Designing a nanobody against the transcriptional repressor SdpR

The target is the bacterial transcriptional repressor SdpR: MAMKSANPTYDVYTAIADPTRRALLLRLSHEGERNVSELLEPFSISQPAVSKHLRILREAGLVRSRKKGRVRLYAVEASKLQEVHDWVSHFEKYWDDKLGALGEYLDKQKNSKRKT

The starting nanobody, numbered sequentially along its chain: QVKLEESGGGSVQAGGSLRLSCAASGHIDSVLSTGWFRQVPGKEREGVARIQLYNDRIWYADSVRDRFTISQDNAKNTVYLQMNSLKLEDTAIYYCTLLVQEDEDDDDVYYVWGQGTQVTVSS

The two are predicted to dock like this:
């Protein structure tokens, strides 16, 4: 169990590194359950890879699937994204420094005038 | 296992019409969608029109919307593309396709492609 699921290709960060996989997650979040055919329309017309992307996302625990009749439906499973949110949140303090940057700019303007 | 036979291509003057047909044979129970792609030499294939068999929704590329109509005849396992008001830029090889999911326990899907039929639009 743990040994089978501990491979690095299935962690949440690896799964969301790919922009196509991030776009798929957003689309499923906005549109709800979709099958593979529905997900192909905006991305690829000769595309080989949407099913592979969905497999990677499912193995990382970011989508779940269920069978409805003859089709398989995919939906976002967002609980592991909380891990990413928690990690990113440690860096929020670096985003609040806009007033400090403005202050540094204003101080440089004063110093430049003195050199005239 | 699934085989596609396309017909209906040819030459037509700009503003004219053509109707493409694609007959499917073999095991079709695992088909998720059917449609048409086209390819201009030197470019990648692009989607033209698709029917999603799960919910019967139809999609068209912006370049053909209001001019092309996709339809199907389930009794004959045939999909059609009616192409009206044809333009020079519609000249391409047109491919019929099915999107197939062969194994219910597998996430993999794949396209089955026809041989292609040439459509040539001249001024």
């Amino acid at each position: 169990m743990a040994m089978k699921s501990a491979n690095p290709t299935y962690d949440v960060y690896t799964a969301i590194a790919d922009p196509t996989r991030r776009a798929l997650l957003l689309r499923l979040s906005h549109e709800g359950e979709r099958n593979v055919s529905e997900l192909l329309e905006p991305f690829s017309i000769s595309q080989p890879a949407v099913s592979k992307h969905l497999r990677i996302l499912r193995e990382a625990g970011l989508v779940r699937s269920r069978k409805k009749g003859r089709v398989r439906l995919y939906a976002v499973e967002a609980s592991k994204l909380q891990e990413v949110h928690d990690w990113v949140s440690h860096f929020e303090k670096y985003w609040d420094d806009k007033l400090g940057a403005l202050g540094e700019y204003l101080d440089k303007q004063k110093n430049s005038k003195r050199k005239t | 296992q699934v085989k596609l036979e396309e017909s209906g291509g040819g030459s037509v003057q700009a503003g004219g019409s053509l109707r493409l047909s694609c007959a499917a044979s073999g095991h079709i129970d695992s088909v998720l969608s059917t449609g048409w792609f086209r390819q201009v030499p030197g470019k990648e294939r692009e989607g033209v029109a698709r029917i999603q068999l799960y919910n019967d929704r139809i999609w068209y590329a912006d370049s053909v919307r209001d001019r092309f109509t996709i339809s199907q005849d389930n009794a004959k396992n045939t999909v059609y593309l009616q192409m009206n008001s044809l333009k020079l830029e519609d000249t391409a090889i047109y491919y019929c396709t099915l999107l197939v999911q062969e194994d219910e326990d597998d996430d993999d899907v794949y396209y089955v492609w026809g041989q292609g039929t040439q459509v040539t639009v001249s001024s």

All structures and outcomes described here are computed predictions, not laboratory measurements.

What does E104Y do? The binder's Glu104, in CDR3, forms a salt bridge with target Lys67 and a backbone hydrogen bond to target Arg72. The mutation is predicted to be neutral, so the starting design remains the current lead. Tyrosine cannot keep the salt bridge, but the variant's placement is too uncertain to show whether anything compensates.

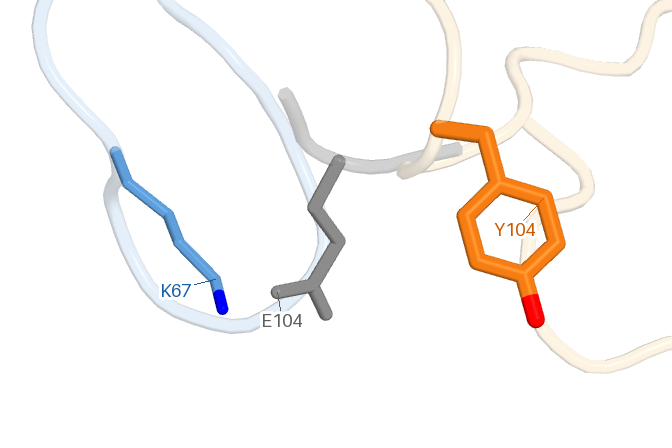
E104Y, overlaid on the earlier design near target Lys67, with the old side chain gray, the new one orange and target residues blue. Dashes in these pictures mark polar contacts in a single prediction; the discussion ignores those that don't recur across predictions.

How does the neighboring mutation D105T fare? The binder's Asp105 only grazes target Arg72. This variant scores level with the current lead and is set aside. Its contacts cannot be assigned reliably, though the aspartate probably has little to lose.

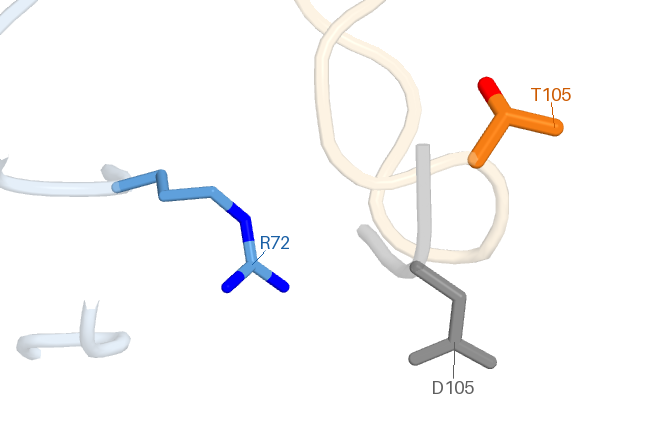
D105T beside target Arg72.

What happens with D29Q+Y111G? Asp29 in CDR1 pairs with target Arg70, while Tyr111 in CDR3 brushes target Leu40, Ser44, Ile45 and Gln47. Together they are predicted to be neutral and are not kept. No dependable geometry emerges, but the result suggests that neither side chain is essential at this stage.

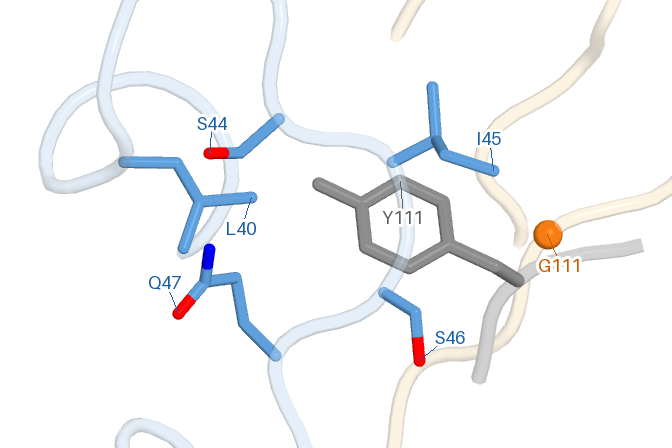
Y111G near target Leu40, Ser44, Ile45 and Gln47.

What comes of L99F+E104S+V109I+Y111H, all in CDR3? Leu99 rests against target Ser37 and Leu40, Glu104 pairs with target Lys67, Val109 meets target Val36, and Tyr111 skims the target loop around Ile45. The modelled interaction is about as strong as before, and the current lead stands. Ile109 adds target Pro48, and His111 hydrogen-bonds to the backbone of target Ser44. However, Phe99 and Ser104 make no lasting contact, so gains and losses may cancel.

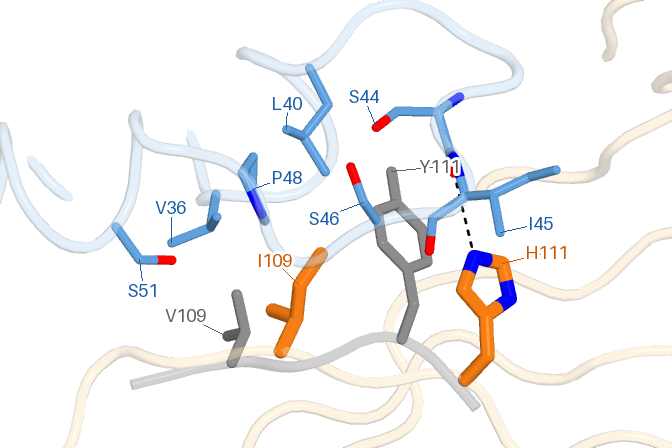
Y111H and V109I with target Val36, Ser44, Ile45 and Pro48.

Where does S30I+E104D+D105S+Y111F land? Ser30 in CDR1 scarcely reaches target Arg70, and of the three CDR3 residues only Glu104 is firmly engaged, with target Lys67 and Arg72. The set is predicted to be neutral and is dropped. Ile30 now leans on target Arg70 and Phe111 on target Ser44, Ile45 and Gln47, but the shorter Asp104 disengages, perhaps offsetting that extra packing.

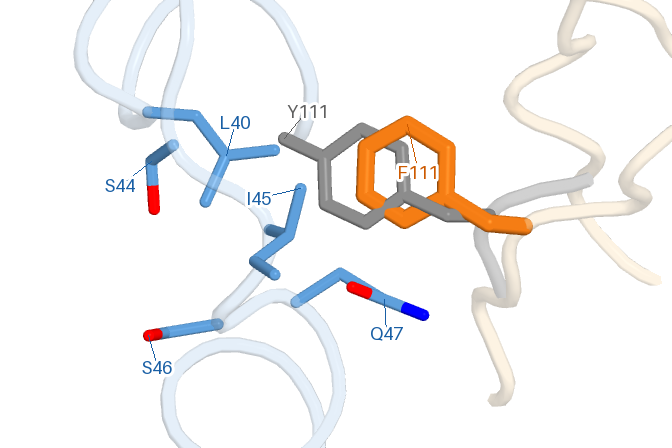
Y111F beside target Ser44, Ile45 and Gln47.

What is the effect of L32I? Leu32 in CDR1 sits against target Val71. The variant scores about the same, so leucine stays. Isoleucine touches the same valine, suggesting that this hydrophobic contact tolerates either branching pattern.

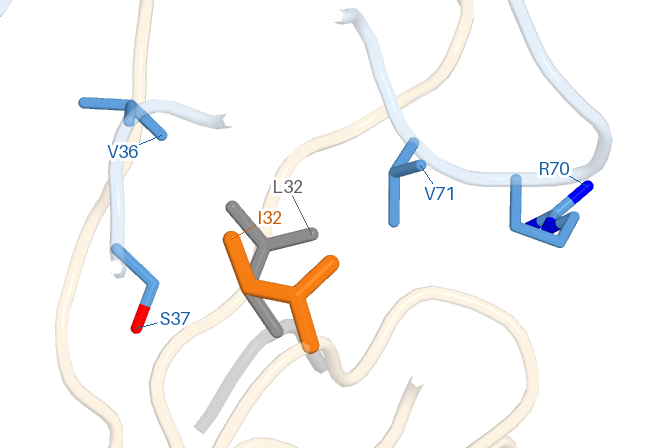
L32I near target Val36, Ser37, Arg70 and Val71.

How does the complex respond to D107W? Asp107 in CDR3 forms a salt bridge with target Arg58, hydrogen-bonds to target Tyr74 and lies against target Arg55. The mutation is predicted to be neutral and is not adopted. Trp107 lies along both arginines and makes a backbone hydrogen bond to target Ser51, but the binder's Asp106 and Asp108 lose their salt bridges to target Arg55. The large ring appears to trade charge pairing for packing.

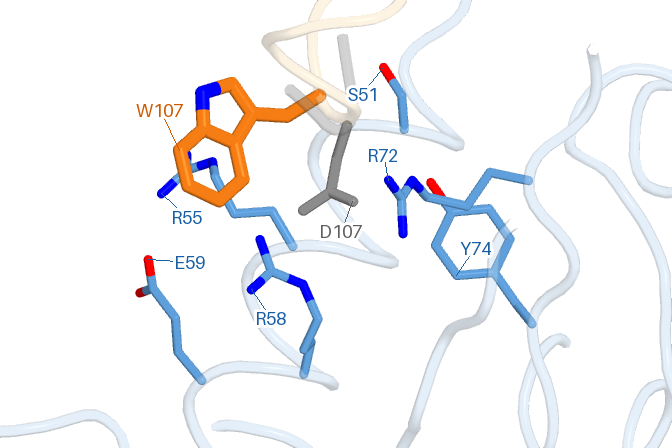
D107W among target Ser51, Arg55, Arg58 and Tyr74.

What about D105Y? The binder's Asp105 has just its faint contact with target Arg72. The modelled interface holds level, leaving the current lead in place. Tyr105 finds no consistent partner, so its added bulk seems to go unused.

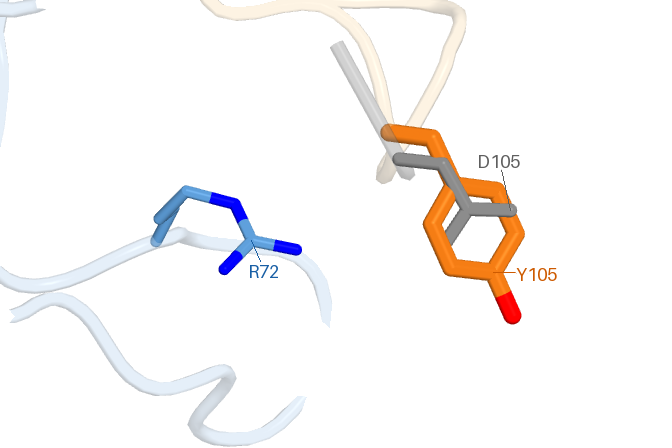
D105Y with target Arg72.

What follows from D107P+Y111F? In CDR3, Asp107 engages target Arg55, Arg58 and Tyr74, and Tyr111 lightly touches the target's Ile45 loop. The pair is predicted to be beneficial, and this variant becomes the current lead. Pro107 nestles against target Leu54, Arg55 and Tyr74, Phe111 covers target Phe43, Ser44, Ile45, Gln47 and Pro48, and the binder's Asp105 gains a backbone hydrogen bond to target Arg58. Proline may stiffen CDR3 while offering a compact nonpolar surface, although neither mutation is tested alone.

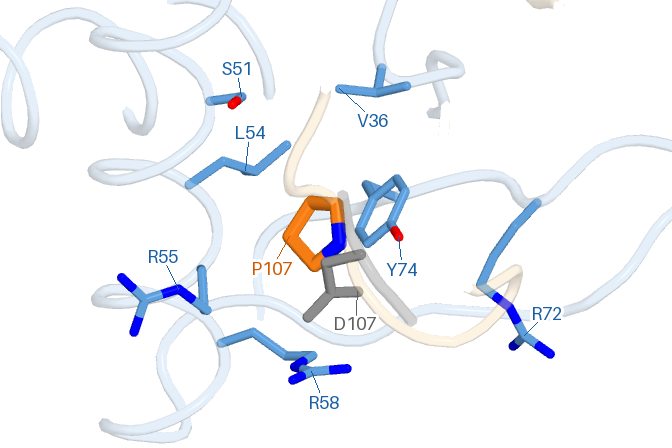
D107P among target Leu54, Arg55, Arg58 and Tyr74.

How does G35D+L53M+Q101L+D108S compare? Gly35 in CDR1 grazes target Phe43, and Leu53 in CDR2 has no regular partner. In CDR3, Gln101 brushes target Val36 and Tyr74, and Asp108 forms a salt bridge with target Arg55. The modelled interaction gets weaker, and the variant is discarded. Its placement is unreliable, so a lost salt bridge and a charge crowded into a glycine's space are only possible causes.

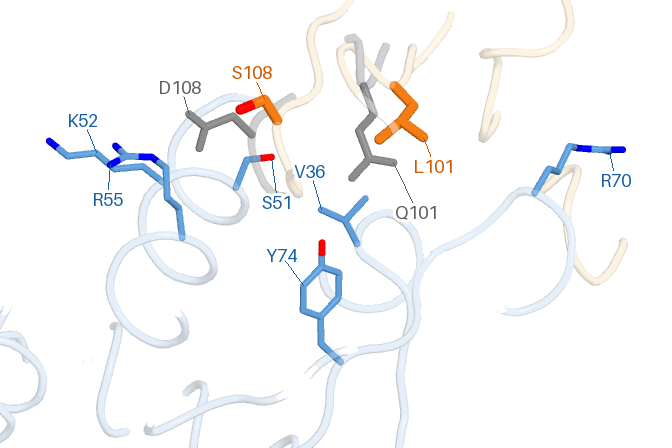
D108S and Q101L with target Val36, Arg55 and Tyr74.

What does shortening two side chains with Q52N+E104D do? Gln52 in CDR2 hydrogen-bonds to target Ser37 and touches target Glu38, while Glu104 holds target Lys67 and Arg72. The variant scores below the current lead and is not kept. There is no trustworthy geometry to inspect, but asparagine may be too short to reach glutamine's partners.

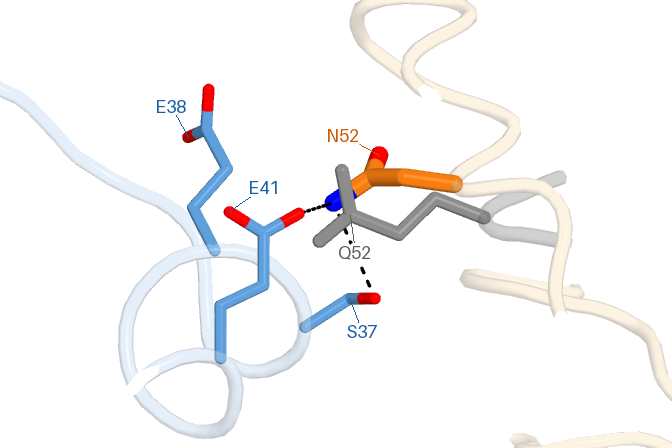
Q52N near target Ser37, Glu38 and Glu41.

What changes with N55R? Asn55 in CDR2 hydrogen-bonds to target Glu38. The mutation is predicted to stabilize the complex and joins the current lead. The binder's new Arg55 forms a salt bridge with that glutamate and a hydrogen bond to the backbone of target Glu33. Its reach and positive charge probably outweigh repulsion from nearby target Arg34, and here the gain belongs to a single mutation.

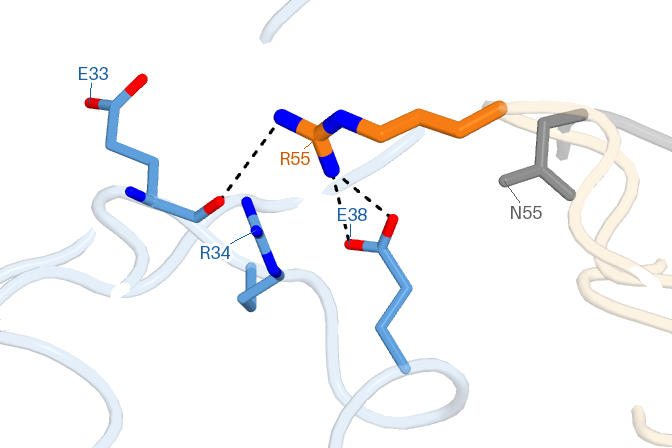
N55R with target Glu33, Arg34 and Glu38.

How does S30A+L99I+E104D+F111Y turn out? The binder's Ser30 has no stable contact, Leu99 touches target Ser37 and Leu40, Glu104 pairs with target Lys67, and Phe111 rests on target Ile45. The modelled interface improves, and all four mutations are carried forward. Ala30 meets target Arg70, Ile99 keeps leucine's partners, and the restored Tyr111 hydrogen-bonds to the backbone of target Ser44, while Asp104 loses the salt bridge. The added packing and hydrogen bond may outweigh that loss, but individual contributions cannot be separated.

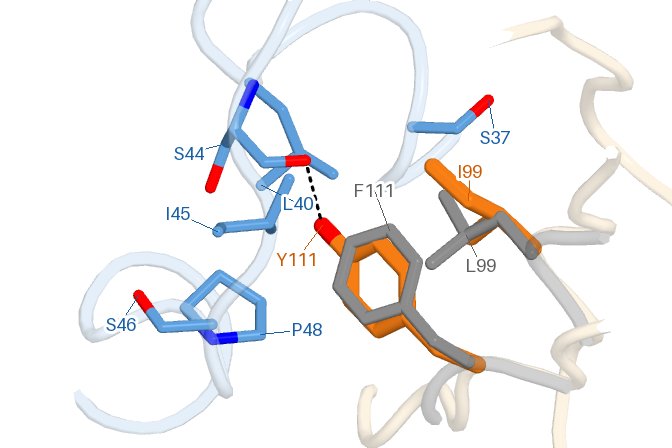
F111Y and L99I beside target Ser37, Leu40, Ser44 and Ile45.

What results from I28K+Q52N+I99H+Q101V? Ile28 in CDR1 makes a backbone hydrogen bond to target Arg70, and Gln52 hydrogen-bonds to target Ser37. Ile99 contacts target Ser37 and Leu40, and Gln101 now hydrogen-bonds to the backbones of target Arg70 and Arg72. The variant scores far below the current lead and is rejected. Its contacts are uncertain, but valine cannot make glutamine's side-chain hydrogen bonds, and histidine may suit a leucine neighbor poorly. Q52N has now appeared in two deleterious sets, though never alone.

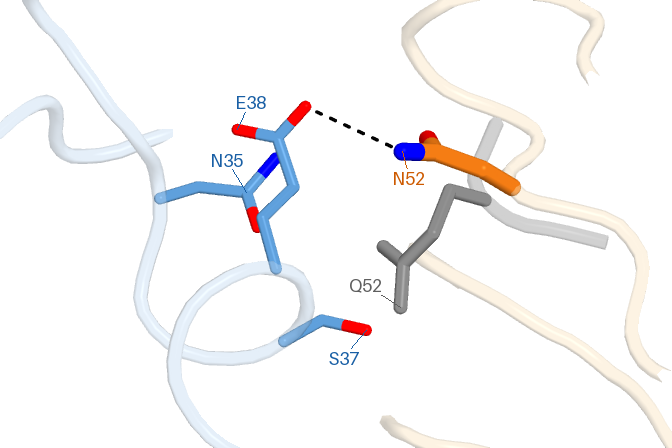
Q52N near target Asn35, Ser37 and Glu38.

And I28T+Q52F+R55G+I58T? The binder's Ile28 bonds to target Arg70, its Gln52 engages target Ser37 and Glu38, and its Arg55 pairs with that glutamate. Ile58 in CDR2 has no persistent contact. The modelled interface deteriorates sharply, so the current lead is retained. Phe52 still lies against target Ser37 and Glu38, but Thr28 and Gly55 hardly reach their former partners. Given the earlier gain from N55R, removing the arginine is a likely contributor.

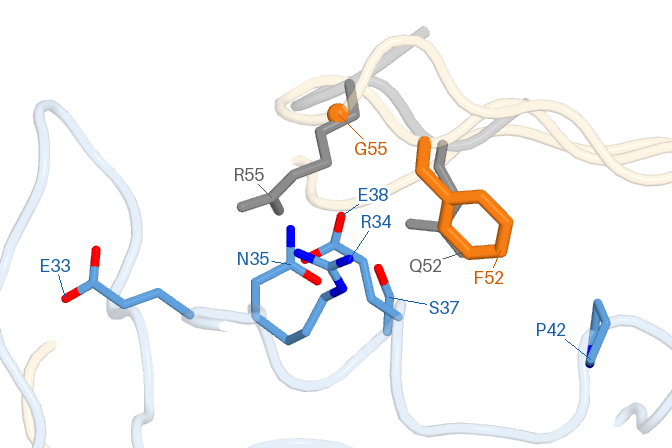
Q52F and R55G with target Glu33, Arg34, Ser37 and Glu38.

What does L32S+P107R bring? The binder's Leu32 sits against target Asn35, Ser37 and Val71, and its Pro107 against target Ser51, Leu54, Arg55 and Tyr74. The pair is predicted to be strongly deleterious and is dropped. Ser32 hydrogen-bonds to target Ser37 but gives up leucine's packing, and Arg107 keeps only a glancing contact with target Ser51. Lost nonpolar contact and a positive charge near the target's arginines could both be responsible.

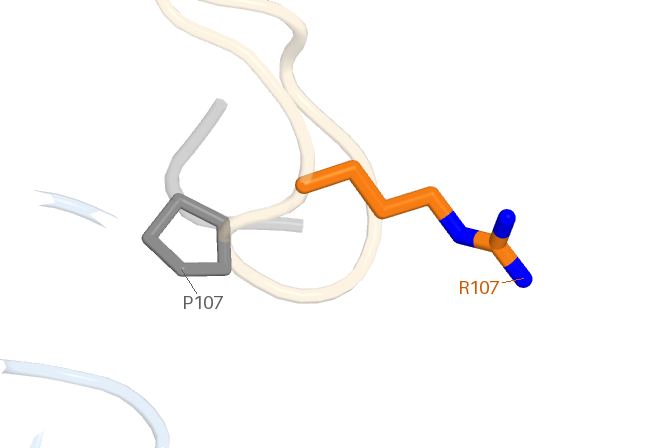
P107R, with the earlier binder overlaid on the new pose and no target residue close enough to draw.

How does A30S+Q52Y+R57D+I58T fare? Ala30 touches target Arg70, Gln52 engages target Ser37 and Glu38, and CDR2 residues Arg57 and Ile58 have no regular partners. The modelled interaction gets stronger, and the variant becomes the current lead. Tyr52 lies across target Ser37 and Glu38, while Ser30, Asp57 and Thr58 make no sustained contact. Elsewhere, the binder's Ser33 regains a hydrogen bond to target Ser37, and framework residues Phe37 and Arg45 pick up target Ser44 and Ile45, respectively. The aromatic ring may help, but the contacts do not single out a cause.

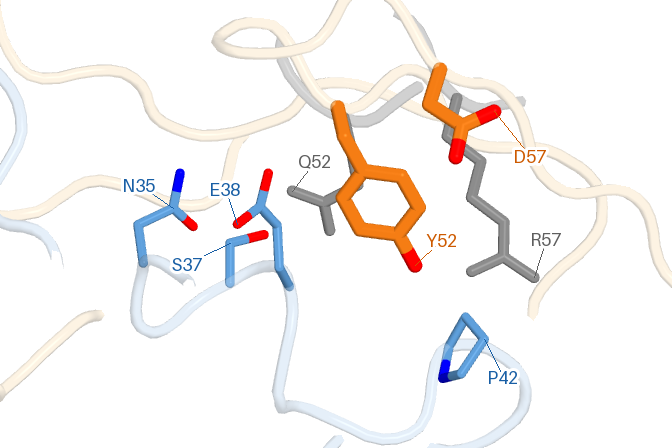
Q52Y and R57D with target Asn35, Ser37, Glu38 and Pro42.

This variant is the best overall and scores far above the starting design, with a moderately confident predicted interface. Its net mutations are Q52Y+N55R+R57D+I58T+L99I+E104D+D107P, and its sequence is: QVKLEESGGGSVQAGGSLRLSCAASGHIDSVLSTGWFRQVPGKEREGVARIYLYRDDTWYADSVRDRFTISQDNAKNTVYLQMNSLKLEDTAIYYCTLIVQEDDDDPDVYYVWGQGTQVTVSS

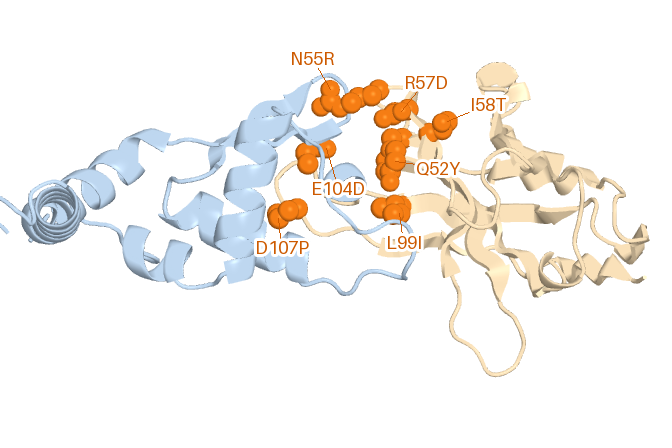
The final complex, with the target pale blue, the binder pale orange and side chains that differ from the start as orange spheres.

Against SdpR, the predictions favor an acidic CDR3 built around a compact proline. The binder's Asp104 pairs with target Lys67, Asp105 with target Arg72, and Asp106 and Asp108 with target Arg55, although positions 104 and 105 tolerate replacement in the starting design. Pro107 fits against target Leu54 and Tyr74. In CDR2 the best-supported choice is arginine at binder position 55, facing target Glu38, while glutamine or tyrosine at 52 covers target Ser37 and Glu38.

The predictions also favor keeping aliphatic side chains at binder positions 32, 99 and 109, against target Val71, Leu40 and Val36, respectively. An aromatic residue at 111 joins the binder's Phe37, Trp59 and Trp113 around the target loop bearing Phe43 and Ile45. The changes to avoid, all inferred from combined mutations, are a positive charge at binder position 107, a small polar residue at 32, asparagine at 52, glycine at 55, and nonpolar replacements for Gln101.